The target is a cupin type-2 domain-containing protein from Eubacteriales. The site is a stretch of β-strands and nearby loops, where acidic side chains sit alongside small and aromatic ones.

Target sequence: MEIVNFLRQPAQIESVHGGEGLCRNCRVLGPESFDTPVRFLYYTVLPSGASFGEHTHGDDNEVYLVLEGSGLYSMNGEAASVEAGDVLINKPFAFHFLKNTGDSEMRVLVFEVYNR

The binder is an antibody Fv with a heavy chain (HC) and a light chain (LC), each numbered sequentially.

Starting design: VH: EVKLHQSGAELVNPGASVKISCKAPGYTFTSFNMEWVKQRPGHGLEWIGEIIPRNGRTNYNEKFKDKATFTADTSSNTAYMQLSSLTSDDSAVYYCAKGAGFYWGQGTTVTVSS VL: DIELTQSPSSMYASLGERVTITCKASQDISGVLNWFQQKPGKSPKTLIYHTNRLKDGVPSRFSGSGSGQDYSLIISSLEFEDMGIYYCLQYYGRPLTFGGGTKLELK

This is the structural model for those sequences.
């Protein structure tokens, strides 16, 4: 019941937060799957040059786990280079974006925990 | 408070090397790139390159790849730039800058005697 | 390399005047551009990040706009303390590159 293979889930081809390019965006689990304040779990594949557009968070933490690839990350205007194995913590109300600056696909797990 | 503090001014002979330090307290040193920038009077700003303290990787501007060497000491939250084989063209003010220039150090003046 | 062309290279302006400084990139940089002010003998001071975001402590008379290749810094009503040199910086690509600067002087 609670075992999901995110590599075999259907994905939407869409822009994420108005970013560049189109990503394969898979909603793996929604809030219905959790008894705690986890809003969702997404698996997103960014082609080279694609991005999650700049946006501002609500009262939650959003976590990006970089599984593969490399990119440019910015939180509140401060830039960081990121690679596979990096865990990116988007603080409540923070402005941020993520861009695939590598030559291959960037693969990211995304989950969000809201404050009740 | 983020406050980048650079080592003091240097007066050096041609052909020598210098090592400039940039102490970076007040934030998680490993999270952000550290940029190095050169400014000569009247010549604007030139990016020398950057170091990612989390993994020690560097990106050098091709113009400076044989001039500058970056290191970082995560135990002391300090980034370093070594400039080698100094000439009069290396006389400048050098800055460290965090997160693509969001915060800047006070600058280090290097003067190469001729 | 991504080139940034600032215009004008220098200008004179009167107190209270609206000032516009432009920065044109040689390619689309998706808004990944900051603006800095530098006064004589001082280190650069960030004003605007990511095209139009005002850094904390910067007066609200400063604003930024643009997209793609074309970006602007605007001072809505010039004050005496705004004299200095203004630079744009792109961090979309490597190497990072700066505009050539705009020297702003009181008329």
């Amino acid at each position: 019941m609670e075992i999901v293979n995110f590599l075999r889930q259907p994905a939407q081809i869409e822009s994420v937060h108005g970013g560049e390019g189109l990503c394969r965006n898979c909603r793996v689990l929604g809030p219905e799957s959790f008894d705690t304040p986890v809003r969702f779990l997404y698996y997103t594949v960014l082609p080279s040059g694609a991005s999650f557009g700049e946006h501002t968070h609500g009262d939650d933490n959003e976590v990006y786990l970089v599984l593969e690839g490399s990119g440019l990350y910015s939180m509140n205007g401060e830039a960081a280079s990121v690679e596979a194995g990096d865990v990116l913590i988007n603080k409540p109300f923070a402005f941020h974006f993520l861009k695939n600056t590598g030559d291959s696909e960037m693969r990211v797990l995304v989950f969000e925990v809201y404050n009740r | 408070e983020v406050k980048l503090h650079q080592s003091g001014a240097e007066l050096v002979n041609p052909g020598a090397s210098v090592k400039i330090s940039c102490k970076a307290p007040g934030y998680t040193f490993t999270s952000f790139n550290m940029e190095w920038v050169k400014q000569r009077p009247g010549h604007g700003l030139e990016w020398i390159g950057e170091i990612i303290p989390r993994n020690g990787r560097t990106n050098y501007n091709e113009k400076f790849k044989d001039k500058a060497t970056f290191t970082a000491d995560t135990s002391s939250n300090t980034a370093y730039m070594q400039l080698s084989s100094l000439t009069s063209d290396d006389s400048a003010v050098y800055y460290c800058a965090k997160g693509a220039g969001f915060y800047w150090g006070q600058g280090t003046t290097v003067t190469v005697s001729s | 390399d991504i080139e940034l062309t600032q215009s004008p290279s220098s200008m004179y302006a009167s107190l209270g005047e609206r000032v516009t400084i432009t920065c044109k990139a040689s390619q689309d940089i998706s808004g990944v551009l900051n603006w800095f002010q530098q006064k004589p003998g001082k280190s650069p001071k960030t004003l605007i990040y990511h095209t139009n975001r005002l850094k904390d402590g910067v007066p609200s008379r400063f604003s930024g706009s643009g997209s793609g290749q074309d970006y602007s810094l605007i001072i809505s009503s010039l004050e005496f303390e705004d004299m200095g040199i203004y630079y744009c910086l792109q961090y979309y690509g490597r190497p990072l590159t700066f505009g050539g600067g705009t020297k702003l002087e009181l008329k």

All the structures and binding effects here are computed, and none is measured. Binder residues carry an HC or LC label, and unlabelled residues belong to the target. At the start, the HC lies along the stretch from Glu78 to Asp86, while the LC reaches across Phe95, Phe97 and Lys99.

If the binder is given LC V32I, it is predicted to bind the target better. In CDR-L1, LC Val32 rests against Phe97, and isoleucine keeps that contact. Its extra carbon may fill the space beside the ring more snugly, though no new partner appears. This design becomes the current lead.

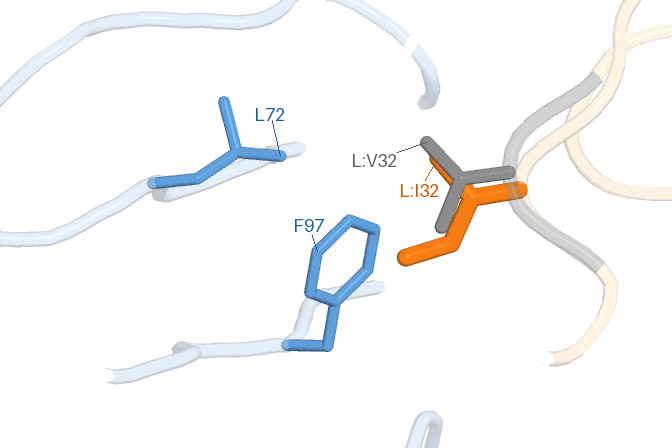
LC V32I beside target Leu72 and Phe97, with the old side chain in gray, the new one in orange and target residues in blue. Here and below, any dashes link polar atoms that lie close in one sampled model; the text follows the consensus of the predictions, so the two can differ.

What LC R53I does, basically, is reduce predicted binding. LC Arg53, in CDR-L2, lies against Phe95 and hydrogen-bonds to Thr56. Isoleucine keeps the ring contact but cannot make the bond, which suggests that arginine's polar tip matters. The current lead stays.

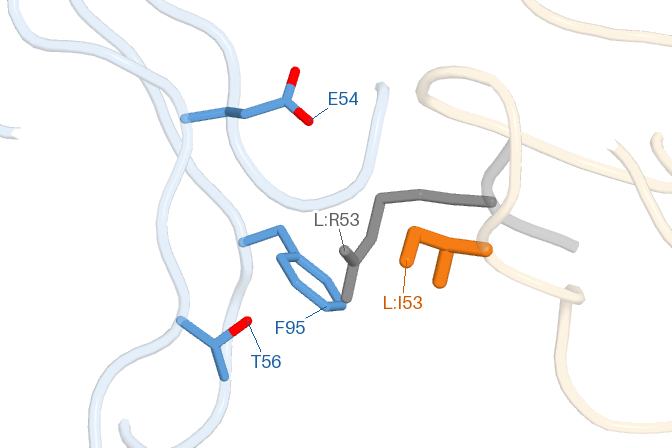
LC R53I with target Glu54, Thr56 and Phe95.

Introducing LC I32P lowers the binder's predicted affinity. Proline touches both Leu72 and Phe97, where isoleucine touches Phe97, so the contacts don't explain the loss. Proline does restrict the backbone and remove an amide hydrogen, which may not suit CDR-L1. Isoleucine is kept.

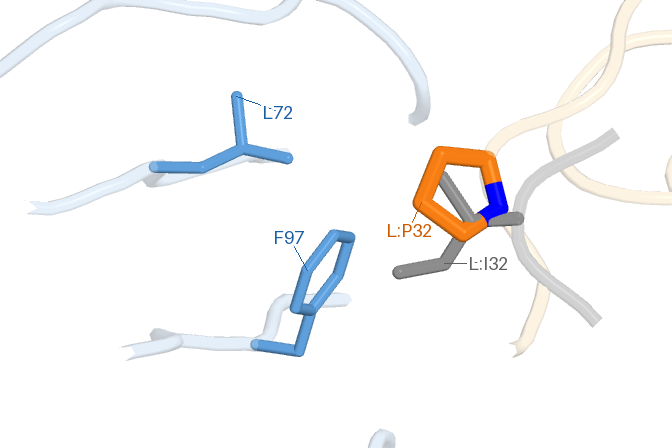
LC I32P with target Leu72 and Phe97.

If the current lead is given HC R54Y, LC N34Y and LC H50N, it is expected to bind far worse. Beforehand, HC Arg54 in CDR-H2 forms a salt bridge with Asp86 and a hydrogen bond to the Ser81 backbone. LC His50 in CDR-L2 sits against Glu54, Phe95 and Phe97, and LC Asn34 in CDR-L1 grazes Gly77. The edited binder cannot be placed reliably on the target, and this design alone can't say which edit is responsible. All three are dropped.

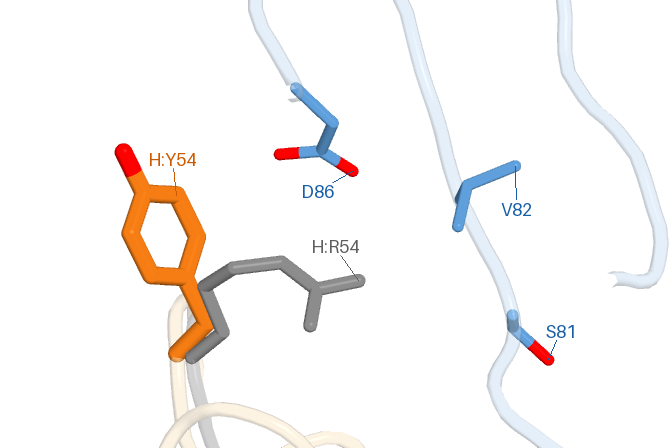
HC R54Y, with the variant laid onto the earlier design's pose, near target Ser81, Val82 and Asp86.

What HC R54Y does on its own is sharply reduce predicted binding. Again there is no trustworthy bound structure, but tyrosine lacks the positive charge that pairs with Asp86 and is unlikely to meet the Ser81 backbone in the same way. Arginine looks like an anchor, and it stays. Its loss could account for the previous result, though that doesn't clear the two LC edits.

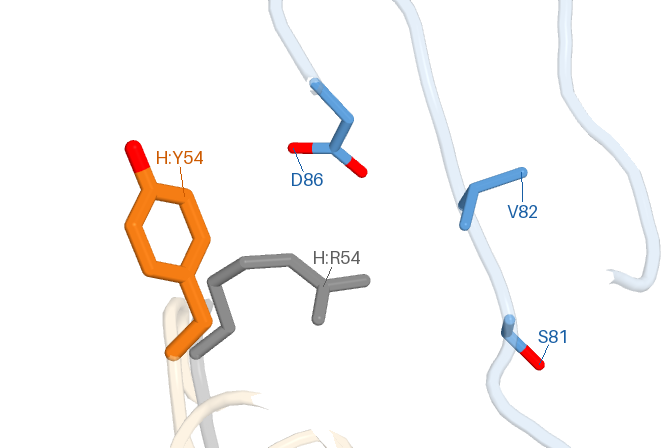
HC R54Y with target Ser81, Val82 and Asp86.

Introducing LC N34I, LC Y49D and LC R53N together greatly lowers computed affinity. In the current lead, the framework residue LC Tyr49 covers Asn76, Gly77 and Phe95, LC Arg53 meets Thr56 and Phe95, and LC Asn34 only skims Gly77. The new contacts are too uncertain to describe. Shrinking two large side chains while adding negative charge near an acidic surface is a plausible cause, but the edits can't be separated, and none is kept.

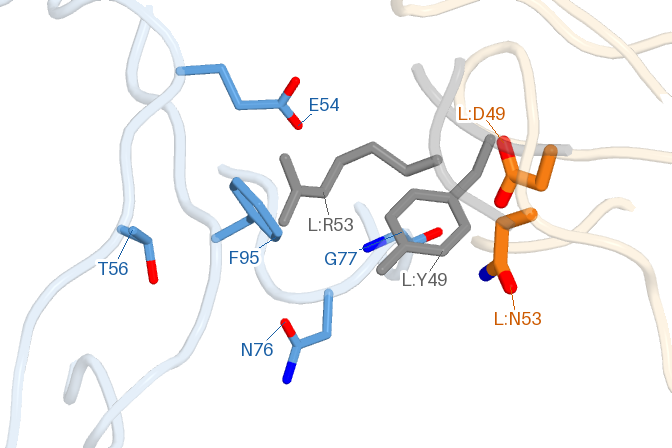
LC Y49D and LC R53N with target Glu54, Thr56, Asn76, Gly77 and Phe95.

Given HC N33T, LC I32V and LC R53K, the binder is predicted to bind far worse. HC Asn33, in CDR-H1, nestles against Ala80 and Ser81, hydrogen-bonding to both the backbone and side chain of the serine. Threonine may be too short to do the same. The other edits undo the earlier gain beside Phe97 and change the side chain that bonds to Thr56. With no dependable structure, the blame remains unassigned and the current lead stands.

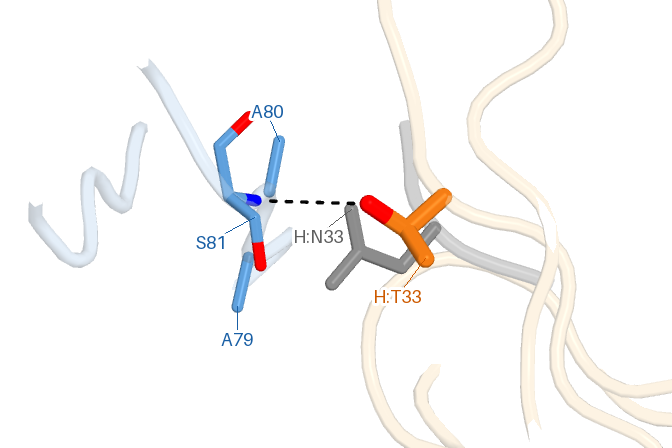
HC N33T with target Ala79, Ala80 and Ser81.

What LC S30G does is leave predicted binding about where it was. LC Ser30, in CDR-L1, hydrogen-bonds to Glu20, while glycine makes no lasting contact. The bond seems to be worth little, perhaps because water can satisfy the glutamate just as well. With nothing gained, serine stays.

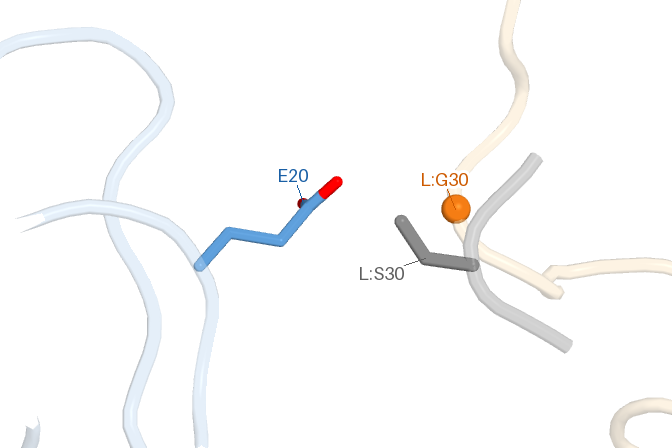
LC S30G with target Glu20.

Introducing HC S31T keeps modelled affinity roughly the same. Serine and threonine both only brush Ala80 from this CDR-H1 position, so the added methyl group probably has nothing to press against. The edit isn't carried forward.

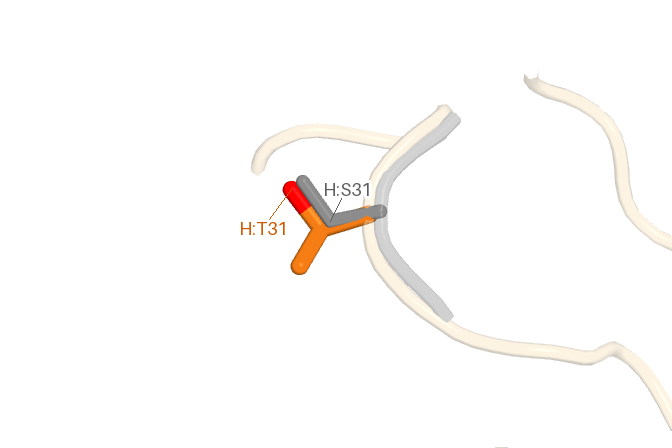
HC S31T, with no target residue close enough to be drawn.

If the binder gets LC R53S, it is predicted to bind worse. Serine loses the hydrogen bond to Thr56 and hardly reaches Phe95. Taken with the isoleucine design, this suggests that neither a greasy side chain nor a short polar one replaces arginine's combination of reach and charge. Arginine remains.

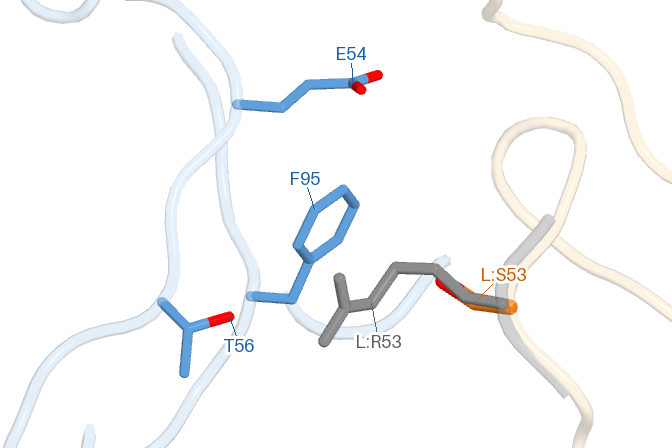
LC R53S with target Glu54, Thr56 and Phe95.

What HC F32Y, HC N33P and HC K98W do together is cut predicted binding severely. In the current lead, Glu78 lies against HC Phe32 of CDR-H1 and forms a salt bridge with HC Lys98 of CDR-H3. The variant has no convincing placement, but tryptophan cannot supply that charge, and proline cannot reproduce the side-chain bonds from HC Asn33 to Ser81. Either loss could matter, and no edit is tested alone. The set is discarded.

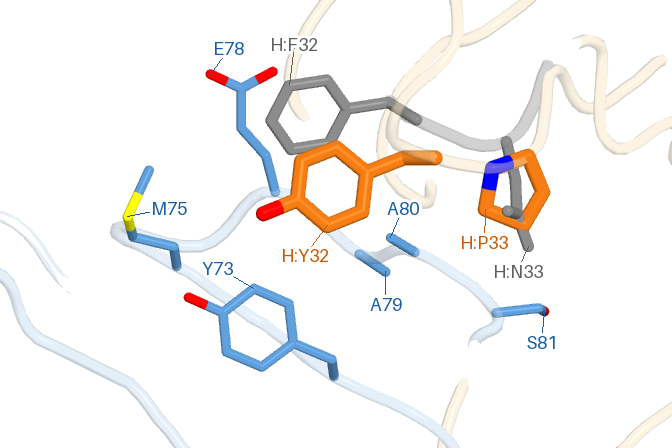
HC F32Y and HC N33P, with the variant laid onto the earlier design's pose, near target Glu78, Ala79, Ala80 and Ser81.

Introducing LC Y91T lowers expected affinity. The ring of LC Tyr91 extends from CDR-L3 to Ala79, whereas threonine gives up that contact and makes only a glancing one with Leu72. A target residue as small as alanine probably needs a large partner to close the gap. Tyrosine is retained.

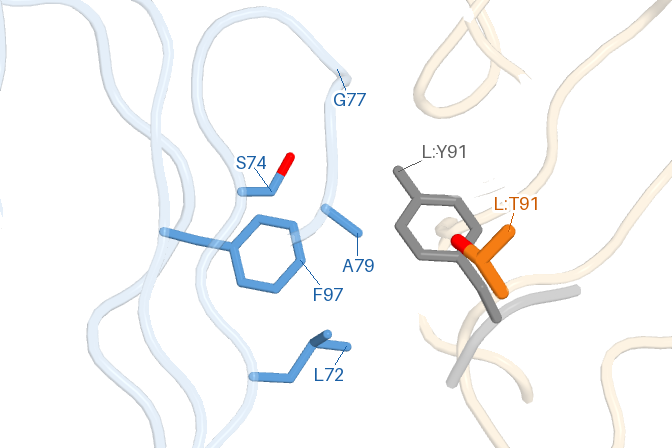
LC Y91T with target Leu72, Ser74, Gly77, Ala79 and Phe97.

If the binder is given HC A100F, it is expected to bind better. HC Ala100, in CDR-H3, scarcely reaches Ala79, but phenylalanine spreads over Leu72, Ala79 and Ala80. Covering this nonpolar patch is the probable source of the gain.

Other contacts shift too. LC Tyr91 now meets Leu72, LC Ser30 gains a hydrogen bond to Lys99, and LC Ile32 trades Phe97 for Lys99. Meanwhile, HC Asn33 eases away from Ala80 and HC Ile52 from Ser81. This design, carrying LC V32I and HC A100F, becomes the current lead.

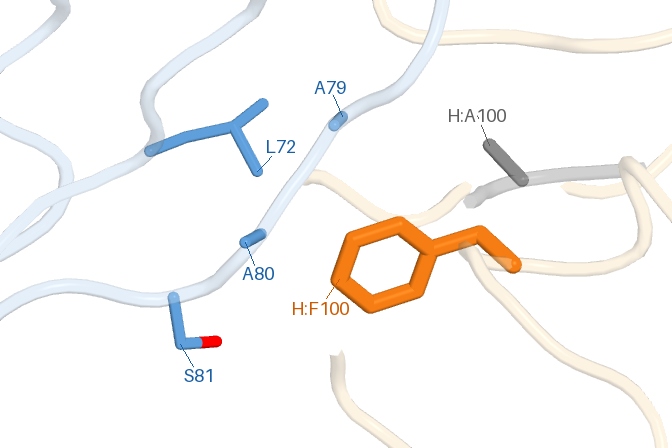
HC A100F with target Leu72, Ala79, Ala80 and Ser81.

What HC N33A, HC N55V and LC H50Q do is reduce computed binding by a wide margin. Alanine loses the hydrogen bonds from HC Asn33 to Ser81. In CDR-H2, valine replaces the bond from HC Asn55 to Glu83 with simple packing. Glutamine keeps the contact LC His50 has with Phe97 and adds a bond to Ser74, while HC Phe32 picks up Ala80 and LC Tyr49 picks up Asn76. These additions apparently can't offset the losses. The Ser81 bonds are a reasonable suspect, though unproven, and the current lead is unchanged.

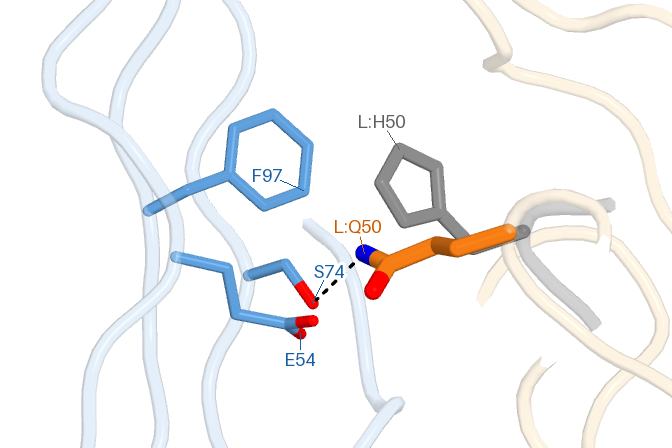
LC H50Q with target Glu54, Ser74 and Phe97.

Introducing HC I52R lowers predicted affinity. HC Ile52, in CDR-H2, is only just in reach of Ser81, while arginine hydrogen-bonds to it and forms a salt bridge with Glu83. However, LC Arg94 loses its own bond to Ser81. With HC Arg54 and HC Arg57 already nearby, another arginine may crowd like charges together and compete for the same partners. Isoleucine stays.

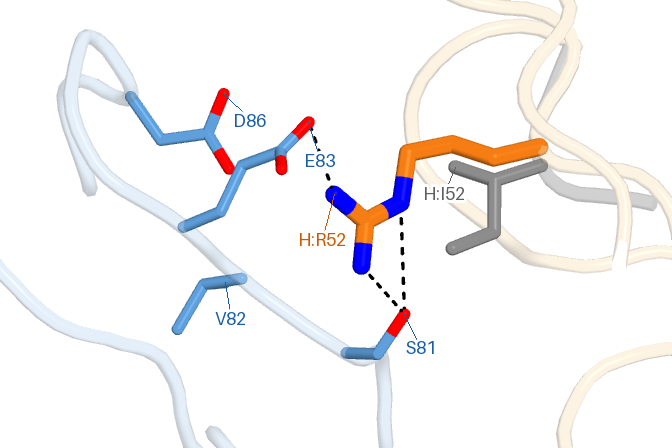
HC I52R with target Ser81, Val82, Glu83 and Asp86.

If the current lead is given HC F32Y, HC N55S and LC Y92L, it is predicted to bind better. HC Tyr32 keeps phenylalanine's contact with Glu78 but not the one with Ala79. HC Ser55 only grazes Glu83, where asparagine makes a hydrogen bond. In CDR-L3, LC Leu92 stays against Lys99 and gives up tyrosine's contact with Thr101. These thinner contacts don't explain the gain, and no single edit can take the credit. All three are kept.

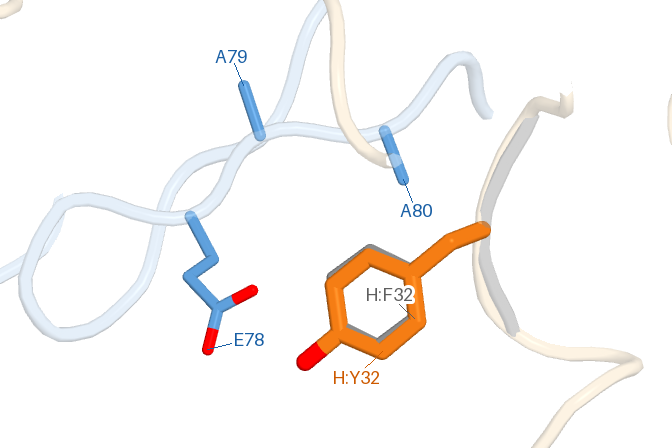
HC F32Y with target Glu78, Ala79 and Ala80.

That design is the best overall. It combines HC F32Y, HC N55S, HC A100F, LC V32I and LC Y92L, and it is predicted to bind far better than the start, with a confidently modelled interface.

Final design: VH: EVKLHQSGAELVNPGASVKISCKAPGYTFTSYNMEWVKQRPGHGLEWIGEIIPRSGRTNYNEKFKDKATFTADTSSNTAYMQLSSLTSDDSAVYYCAKGFGFYWGQGTTVTVSS VL: DIELTQSPSSMYASLGERVTITCKASQDISGILNWFQQKPGKSPKTLIYHTNRLKDGVPSRFSGSGSGQDYSLIISSLEFEDMGIYYCLQYLGRPLTFGGGTKLELK

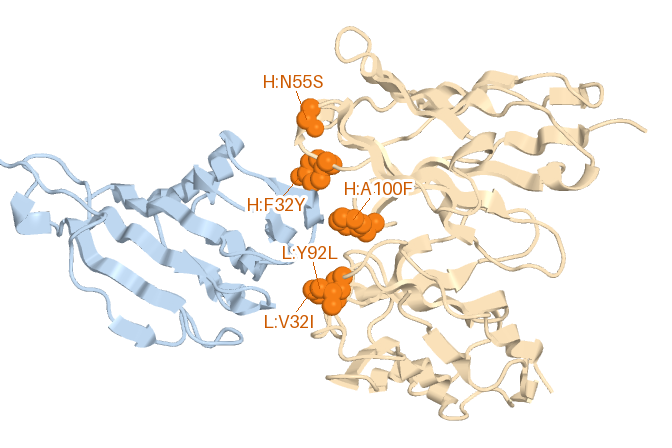
The whole final complex, with the target in pale blue, the binder in pale orange and side chains that differ from the start as orange spheres.

Against this target, the predictions favor well-placed positive charges facing the acidic residues. HC Arg54 at Asp86 has the strongest support. LC Arg53, which ends up against Phe95 and paired with Glu54, does better than isoleucine or serine. HC Arg57 at Glu83 and HC Lys98 at Glu78 complete the pattern, though neither is tested alone. The predictions also lean toward keeping HC Asn33 bonded to Ser81: every design that replaces it fares far worse, although always with other edits present.

Around Leu72, Ala79 and Ala80, they favor hydrophobic bulk, in the form of aromatic rings at HC 100 and LC 91 and isoleucine at LC 32. There appears to be more freedom at HC 31, HC 55, LC 30 and LC 92. They argue against removing the anchoring arginines, shrinking LC Tyr91, putting proline at LC 32, and adding an arginine at HC 52, where the target's polar groups already have partners.